User: How does this nanobody sit on its target, an orphan protein from an unclassified Pseudoalteromonas?

Target, possibly a single domain: MENDINMLSEHIMDLDNLKIEYNPKVIESLKEIREWSMEYVSEQFNAGLSLEDATKKLSTELNKNHPNLTDETIYNIFIYVHFYLCR

Starting nanobody: QVQLQESGGGLVQAGGSLRLSCAASRSEGTIVAMNWYRQPPGMQRELVATIFSFGFTKYADSVKGRFTISRDRARNTVYLQMNSLKPEDTGVYYCNAVLGNPEEQKLEEYWGQGTQVTVSS

Predicted starting complex, target first:
């Protein structure tokens, strides 16, 4: 599951419009991780942390809860989170 | 759209230091992250360092503790301070910007032309 998630992570912005057929469970799993990551950072920020510190905590939680995600996947998740929070 | 101009590359002996600069033109999108990549001779381009819009930084394991990415928002410039250089750090260093396009929910990447870094033993 996470190895397949890693292969999909470059498409993190386009999960609803993929040109190549992927296992729907893999797509759903990556969607859940990215949305959870967005909500996590927002919650930490609302609790008084800087967005930088909230992102640092997100990195720790992703490594804990999803230890097989590659650095590239973590990067793509961070790109997604920063894109929507910088809006 | 953004144009990126790298500078600061050159020849340096092992153990030395260099500071790369990447000046960015004004952008019509939101910059999400700025990256430094490098391409060693005969190898693929690899990510070296990232600075995200909120200031969080990440580094490749091979450069942690030696390289520092930073940003001067007033000059719209990103820097890579490279200390304790090794011959293995030799390569063409590229600046990369990731911009968000909110209307299409898309990311766009822009690249500089690259600057050569050569570390002699």
């Amino acid at each position: 599951m996470e190895n397949d998630i890693n292969m999909l992570s470059e498409h993190i912005m386009d999960l609803d419009n993929l040109k190549i057929e992927y296992n729907p469970k893999v797509i759903e799993s990556l969607k859940e991780i990215r949305e959870w990551s967005m909500e996590y950072v927002s919650e930490q920020f609302n609790a008084g942390l800087s967005l930088e510190d909230a992102t640092k905590k997100l990195s720790t939680e992703l490594n804990k809860n999803h230890p097989n995600l590659t650095d590239e996947t973590i990067y793509n998740i961070f790109i997604y989170v920063h894109f929507y929070l910088c809006r | 759209q953004v144009q990126l101009q790298e500078s600061g590359g050159g020849l340096v002996q092992a153990g030395g230091s260099l500071r790369l600069s990447c000046a960015a033109s004004r952008s019509e999108g939101t910059i999400v992250a700025m990256n430094w990549y490098r391409q060693p001779p005969g190898m693929q381009r690899e990510l070296v360092a990232t600075i995200f819009s909120f200031g969080f930084t990440k580094y490749a394991d091979s450069v942690k503790g030696r390289f520092t990415i930073s940003r001067d928002r007033a000059r719209n410039t990103v820097y890579l301070q490279m200390n304790s250089l090794k011959p293995e750090d030799t390569g063409v260093y590229y600046c990369n910007a990731v911009l968000g396009n909110p209307e299409e929910q898309k990311l766009e990447e822009y690249w500089g032309q690259g600057t050569q870094v050569t570390v002699s033993s």

Advisor: It lies mainly against target helices. Numbering runs sequentially along each chain, without an antibody scheme. Structures and outcomes alike are computed rather than measured, reflecting how a structure prediction model rates each variant's interface.

In the binder's CDR1, Val32 meets the target's Ile79, His82 and Phe83, and Asn35 hydrogen-bonds to Tyr75. From CDR2, Thr50, Phe52, Phe54, Phe56 and Lys58 cover a largely hydrophobic surface that includes the target's Leu51, Tyr75, Phe78 and His82. In CDR3, Val98 and Leu107 rest against the target's Ile79, and Gln105 hydrogen-bonds to Tyr84. All edits are to the binder, and each step is compared with the working design, the best so far.

User: What happens with Phe54→Ile and Lys106→Met?

Advisor: The variant is predicted to bind far worse, with no reliable placement on the target. Phe54 lay against the target's Leu51, His82, Leu85 and Cys86, while Lys106 only grazed Phe83. Branched isoleucine may fit poorly where a flat ring sat, but this step cannot separate the edits.

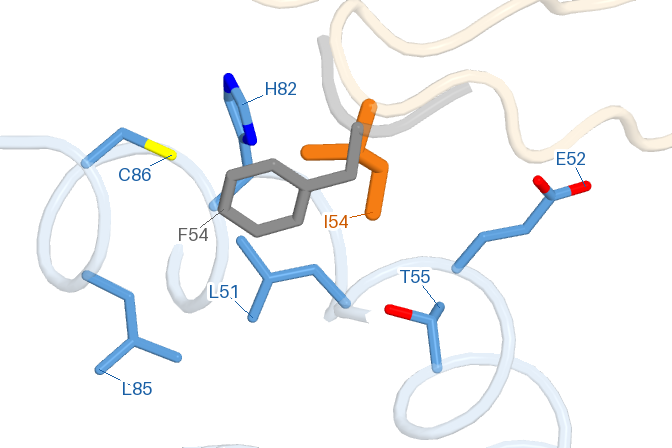
Phe54→Ile near the target's Leu51, His82, Leu85 and Cys86, with the old side chain gray, the new one orange and target residues blue. Dashes in these pictures mark polar contacts in a single prediction; the text follows the consensus of the predictions, so the two can differ.

User: And Leu107→Pro?

Advisor: Predicted binding is about the same, so the working design stands. Proline keeps leucine's contacts with the target's Met13 and Phe83 but loses Ile79. Elsewhere in CDR3, Lys106 gains a salt bridge to the target's Asp14, and the Pro102 backbone hydrogen-bonds to Arg87. These gains may offset the loss.

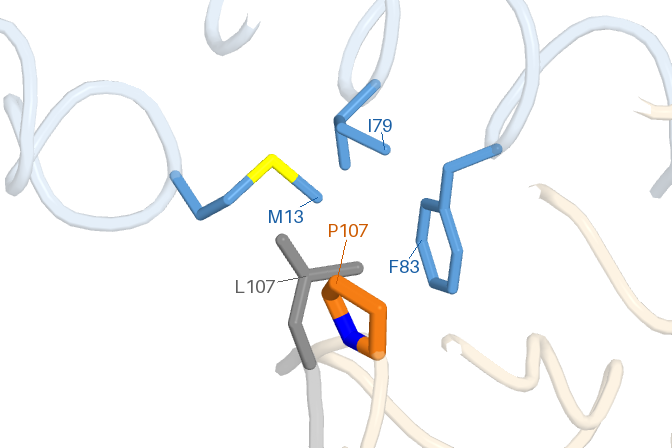
Leu107→Pro beside the target's Met13, Ile79 and Phe83.

User: What about Gly55→Asn with Val98→Trp?

Advisor: Together they are expected to reduce affinity sharply, and the binding geometry becomes uncertain. Gly55 only brushed the target's Glu52, while Val98 sat against Ile79. Tryptophan may be too large there, or the CDR2 loop may need glycine's flexibility.

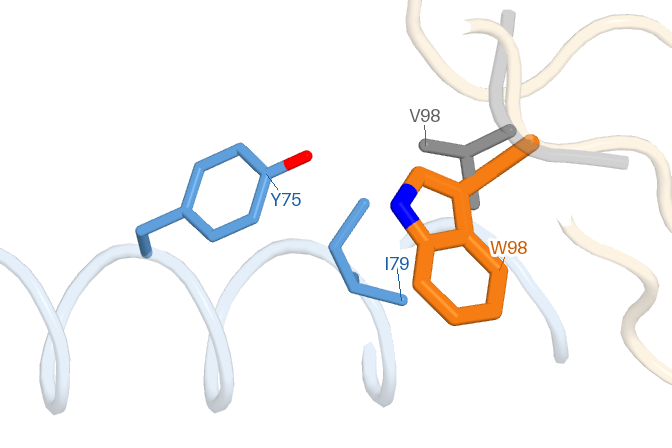
Val98→Trp near the target's Tyr75 and Ile79.

User: Suppose Val98→Trp is paired with Pro102→Ile?

Advisor: This too is predicted to bind much worse, without a dependable model of the complex. Pro102 had only glancing contact with the target's Phe83 and Arg87. Tryptophan is common to both losses, which suggests crowding near Ile79, though it is never tested alone.

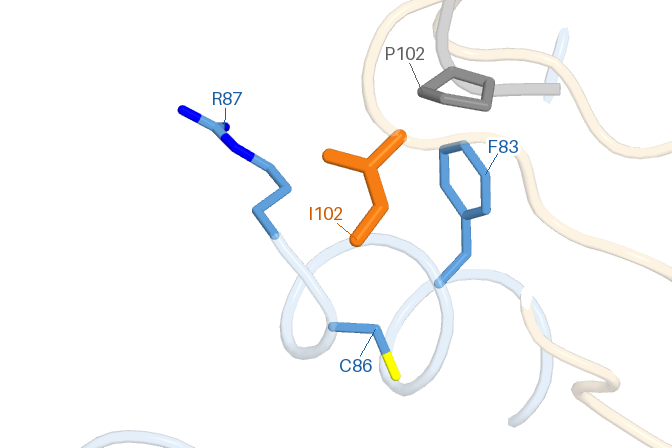
Pro102→Ile near the target's Phe83, Cys86 and Arg87.

User: What does Glu28→Asp do?

Advisor: It leaves expected affinity essentially unchanged and is not kept. Neither side chain makes lasting contact with the target from this CDR1 position, and the edit preserves the negative charge.

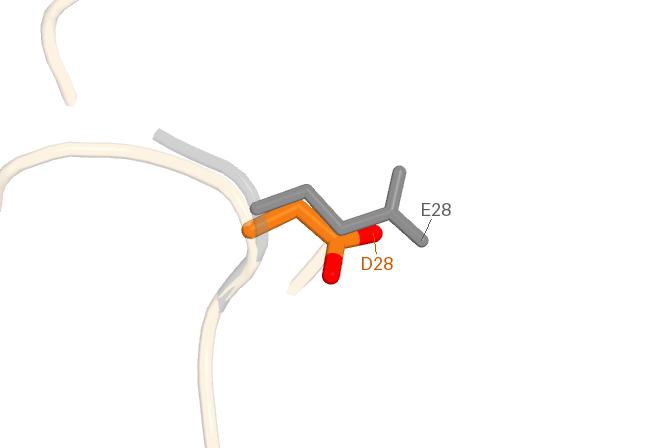
Glu28→Asp, with no target residue close enough to draw.

User: How about Phe56→Thr together with Leu107→Pro?

Advisor: The pair is predicted to bind better and becomes the working design. Phe56 leaned against the target's Thr55, Lys56 and Phe78, whereas threonine hydrogen-bonds to Thr55 and the Glu52 backbone. The binder's Lys58 gains a hydrogen bond to Ser59. Pro107 again gives up Ile79, and the bridge from Lys106 to Asp14 reappears. Since proline alone was neutral, threonine's polar contacts probably help, perhaps in concert with it.

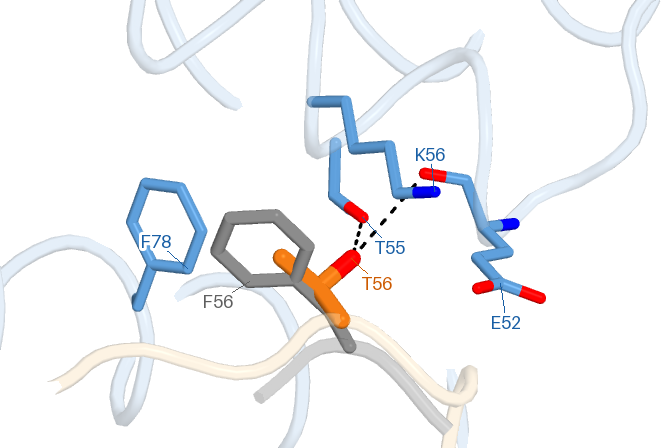
Phe56→Thr among the target's Glu52, Thr55, Lys56 and Phe78.

User: From there, what about Thr50→Phe and Gly100→Gln?

Advisor: Expected affinity falls steeply, and no trustworthy arrangement emerges. Thr50 rested on the target's Tyr75, and Gly100 in CDR3 just reached Phe83. Both edits add bulk close to a target ring, so either could obstruct the fit.

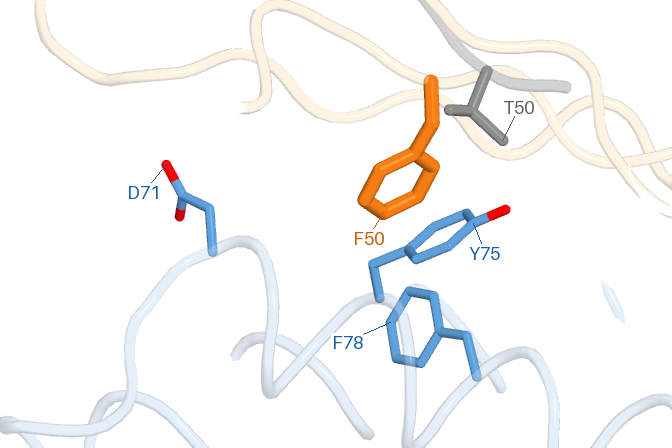
Thr50→Phe near the target's Asp71, Tyr75 and Phe78.

User: And Lys106→Met by itself?

Advisor: It is predicted to bind about equally well, and lysine stays. Methionine still lies along the target's Met13 and Asp14 but cannot form the salt bridge, so that bridge seems dispensable. This also points toward Ile54 as the trouble in the first step, although the background differs.

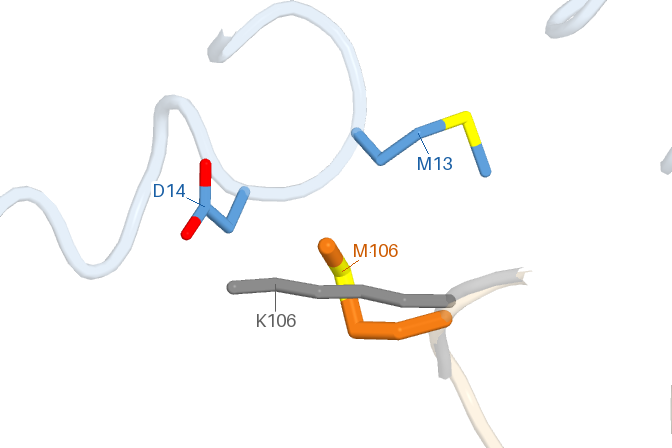
Lys106→Met beside the target's Met13 and Asp14.

User: What does Gly100→Trp do?

Advisor: It is expected to reduce affinity greatly, leaving the binder without a convincing position. Glycine made only faint contact with the target's Phe83, yet this edit alone causes the drop. There may be little room for a side chain, or CDR3 may need a backbone shape that glycine permits. Either would also fit the earlier Gln100 variant.

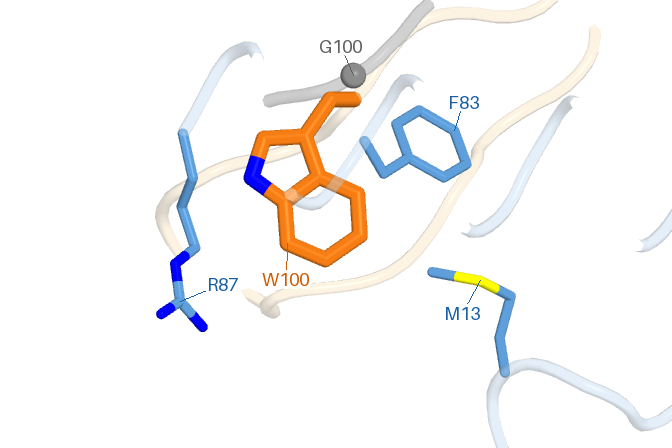
Gly100→Trp near the target's Met13, Phe83 and Arg87.

User: What about Phe54→Gln with Thr56→Arg?

Advisor: Predicted binding is far worse, and the complex cannot be modelled with confidence. The edits remove both the ring beside the target's Leu51 and His82 and the hydroxyl near Glu52 and Thr55. Arginine also brings positive charge toward the target's Lys56 and Lys57, though its share of the loss is unknown.

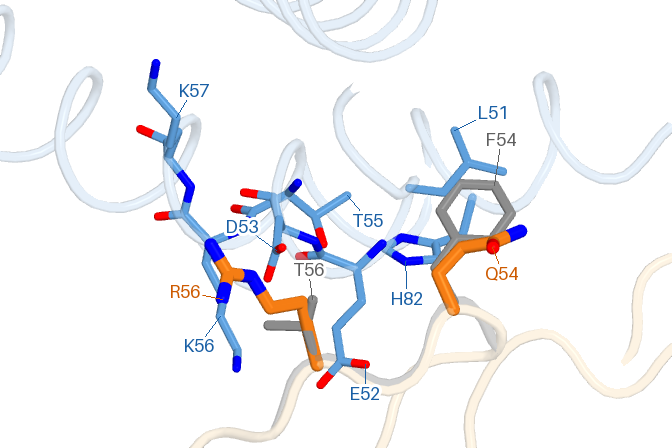
Phe54→Gln and Thr56→Arg, laid onto the earlier pose, near the target's Leu51, Glu52, Thr55, Lys56 and His82.

User: And Phe54→Leu with Pro107→Leu?

Advisor: This combination is predicted to bind worse. Leu54 keeps the target's Leu51, His82 and Cys86 but loses Leu85, while Leu107 regains Ile79. Contacts also weaken elsewhere: the binder's Asn35 no longer lies snugly against Tyr75, nor Lys106 against Asp14, and Thr56 loses its bond to Glu52. The cost may be spread across the interface.

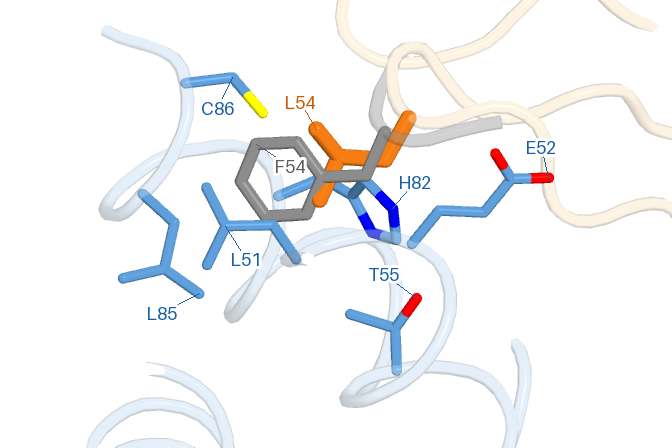
Phe54→Leu near the target's Leu51, His82, Leu85 and Cys86.

User: How do Phe54→Tyr and Lys106→Asn fare?

Advisor: They are expected to reduce affinity substantially. Tyrosine keeps the ring's contacts and adds a hydrogen bond to the target's Leu85 backbone. Asn106 hydrogen-bonds to Asp14, giving up the salt bridge and Met13. Meanwhile, the binder's Val32 loses Ile79 and Thr56 loses Glu52. These changes do not clearly explain so large a drop.

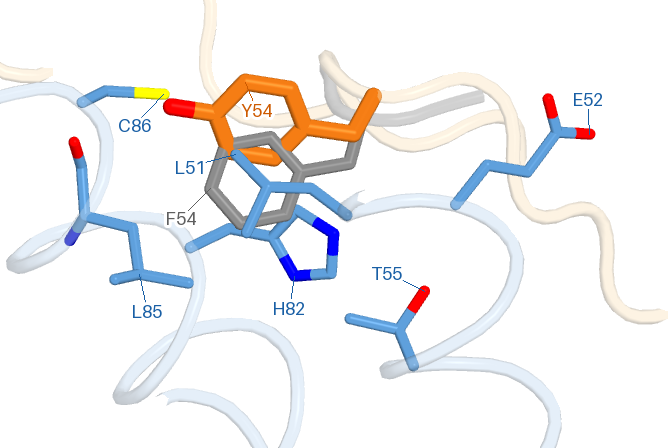
Phe54→Tyr near the target's Leu51, His82, Leu85 and Cys86.

User: What about Phe52→Lys and Ser53→Ile?

Advisor: The result is predicted to bind much worse, with its placement unresolved. Phe52 nestled among the target's Tyr75, Phe78, Ile79 and His82, while Ser53 merely skimmed His82 and Cys86. Burying a charge in that largely nonpolar patch is probably costly, though isoleucine's bulk could contribute.

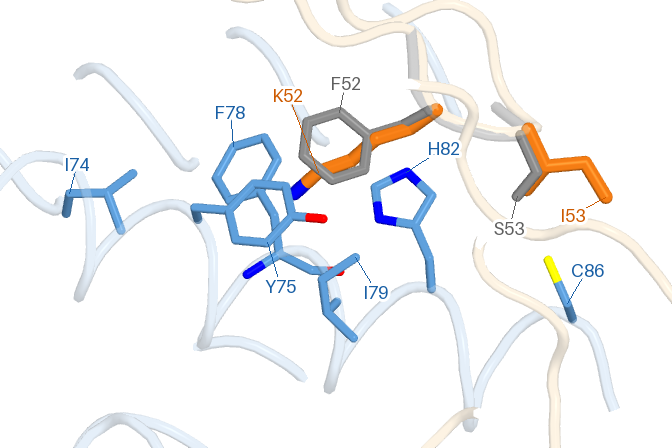
Phe52→Lys and Ser53→Ile, laid onto the earlier pose, near the target's Tyr75, Phe78, Ile79, His82 and Cys86.

User: And Thr30→Ser with Phe54→Leu?

Advisor: Expected affinity drops heavily, and the binder adopts a different pose. Position 30 moves from the target's Cys86 to Leu85, and Leu54 leaves the Leu51 and His82 patch for Met38. Both Leu54 variants lose ground, suggesting that leucine holds this site poorly, but each carries another edit.

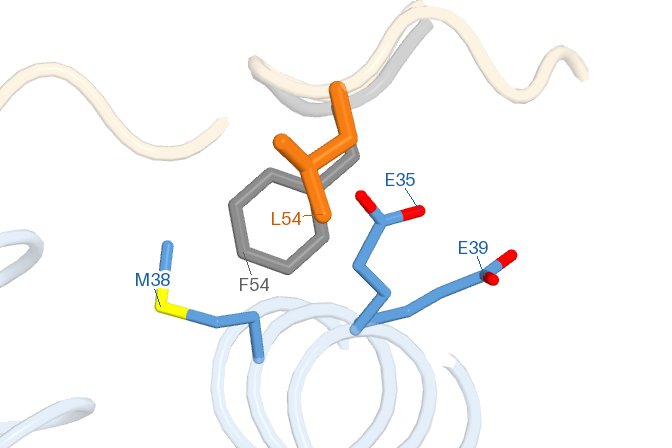
Phe54→Leu, with the old binder laid onto the new pose, near the target's Glu35, Met38 and Glu39.

User: What does Val32→Ile do?

Advisor: It is expected to enhance affinity and joins the working design. Isoleucine keeps valine's contacts with the target's Ile79, His82 and Phe83 and also reaches Cys86, while the binder's Thr56 gains contact with Phe78. The extra carbon plausibly fills spare room against this hydrophobic surface.

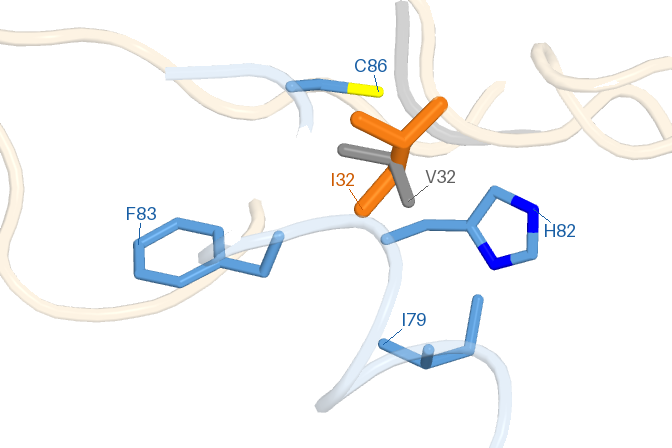
Val32→Ile beside the target's Ile79, His82, Phe83 and Cys86.

User: What about Phe54→Ser with Thr56→Phe?

Advisor: This variant is predicted to bind better, and both edits carry forward. Ser54 gives up the target's Thr55, Leu85 and Cys86 but stays against Leu51 and His82, now hydrogen-bonding to the histidine. Phe56 trades threonine's hydrogen bonds for nonpolar contact with Thr55, Lys56 and Phe78. The binder's Lys58 swaps its bond to Ser59 for a salt bridge with Asp71, and Ile32 loses Ile79 and Cys86.

So position 54 need not be aromatic. A small residue there may let the ring at 56 settle better, but neither edit can be credited alone.

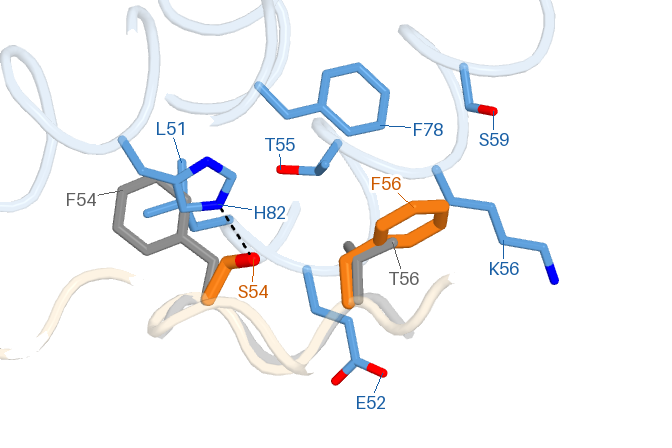
Phe54→Ser and Thr56→Phe among the target's Leu51, Thr55, Lys56, Phe78 and His82.

User: And Phe52→Ala?

Advisor: A large loss of affinity is predicted, with no well-defined binding mode. Alanine's methyl group cannot span the target's Tyr75, Phe78, Ile79 and His82 as the ring did. With this edit isolated, Phe52 looks like a central anchor, consistent with the Lys52 result.

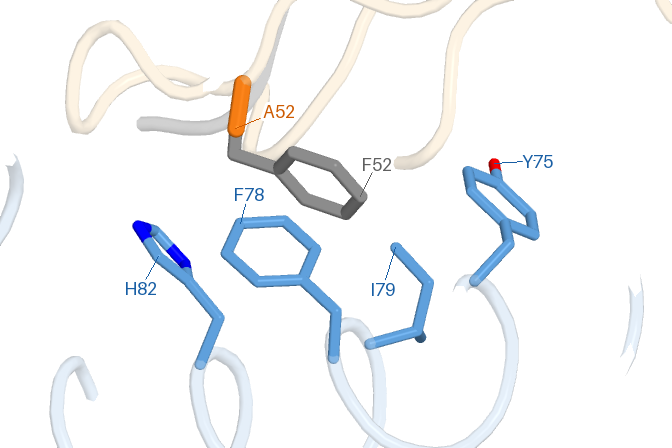
Phe52→Ala among the target's Tyr75, Phe78, Ile79 and His82.

User: What about Thr30→Gly and Ile31→Val?

Advisor: Predicted binding hardly changes, and neither is kept. Glycine loses Thr30's marginal contact with the target's Cys86, and position 31 has no steady partner before or after. The binder's Ile32 regains Ile79 without evident benefit.

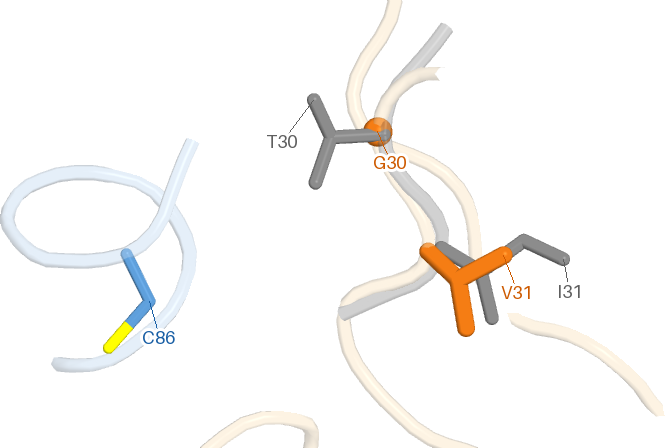
Thr30→Gly and Ile31→Val near the target's Cys86.

User: Which design comes out best overall?

Advisor: The one carrying Val32→Ile, Phe54→Ser and Leu107→Pro, with position 56 back at phenylalanine. It is predicted to bind far better than the starting design, and its interface is modelled with confidence.

Its sequence is: QVQLQESGGGLVQAGGSLRLSCAASRSEGTIIAMNWYRQPPGMQRELVATIFSSGFTKYADSVKGRFTISRDRARNTVYLQMNSLKPEDTGVYYCNAVLGNPEEQKPEEYWGQGTQVTVSS

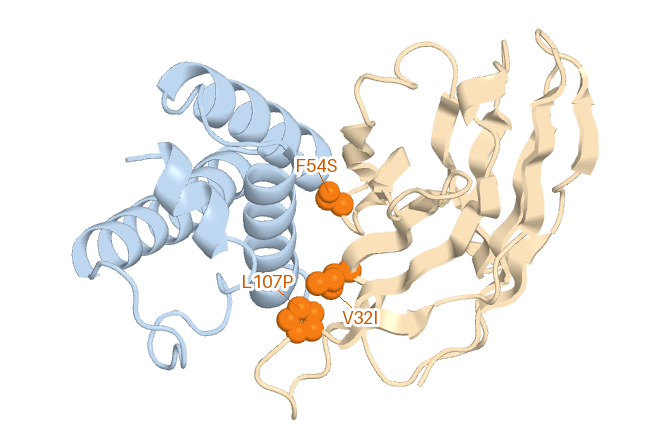
The final complex, with the target pale blue, the binder pale orange and side chains that differ from the start as orange spheres.

User: So what does this target want from a binder?

Advisor: The predictions favor close coverage of the helical face formed by the target's Tyr75, Phe78, Ile79, His82 and Phe83. On the binder, that means a ring at 52 and a somewhat larger hydrophobic residue, isoleucine, at 32. Compact Thr50 and Val98 complete the patch, with Asn35 hydrogen-bonding to Tyr75 and framework Leu47 lying against it.

Positions 54 and 56 are best chosen together, the favored pair being a serine that bonds to the target's His82 and a phenylalanine against Thr55, Lys56 and Phe78. At the edges, the binder's Pro107 meets Met13 and Phe83, Lys58 pairs with Asp71, and Lys106 pairs with Asp14, though methionine serves about as well at 106. The binder's Asp61 remains near the target's Asp71, a possible repulsion that no edit tests.

The predictions argue most clearly against removing the ring at 52 or putting bulk at Gly100. On the weaker evidence of paired edits, they also disfavor large rings at 50 and 98, arginine at 56, and isoleucine, leucine, glutamine or tyrosine at 54.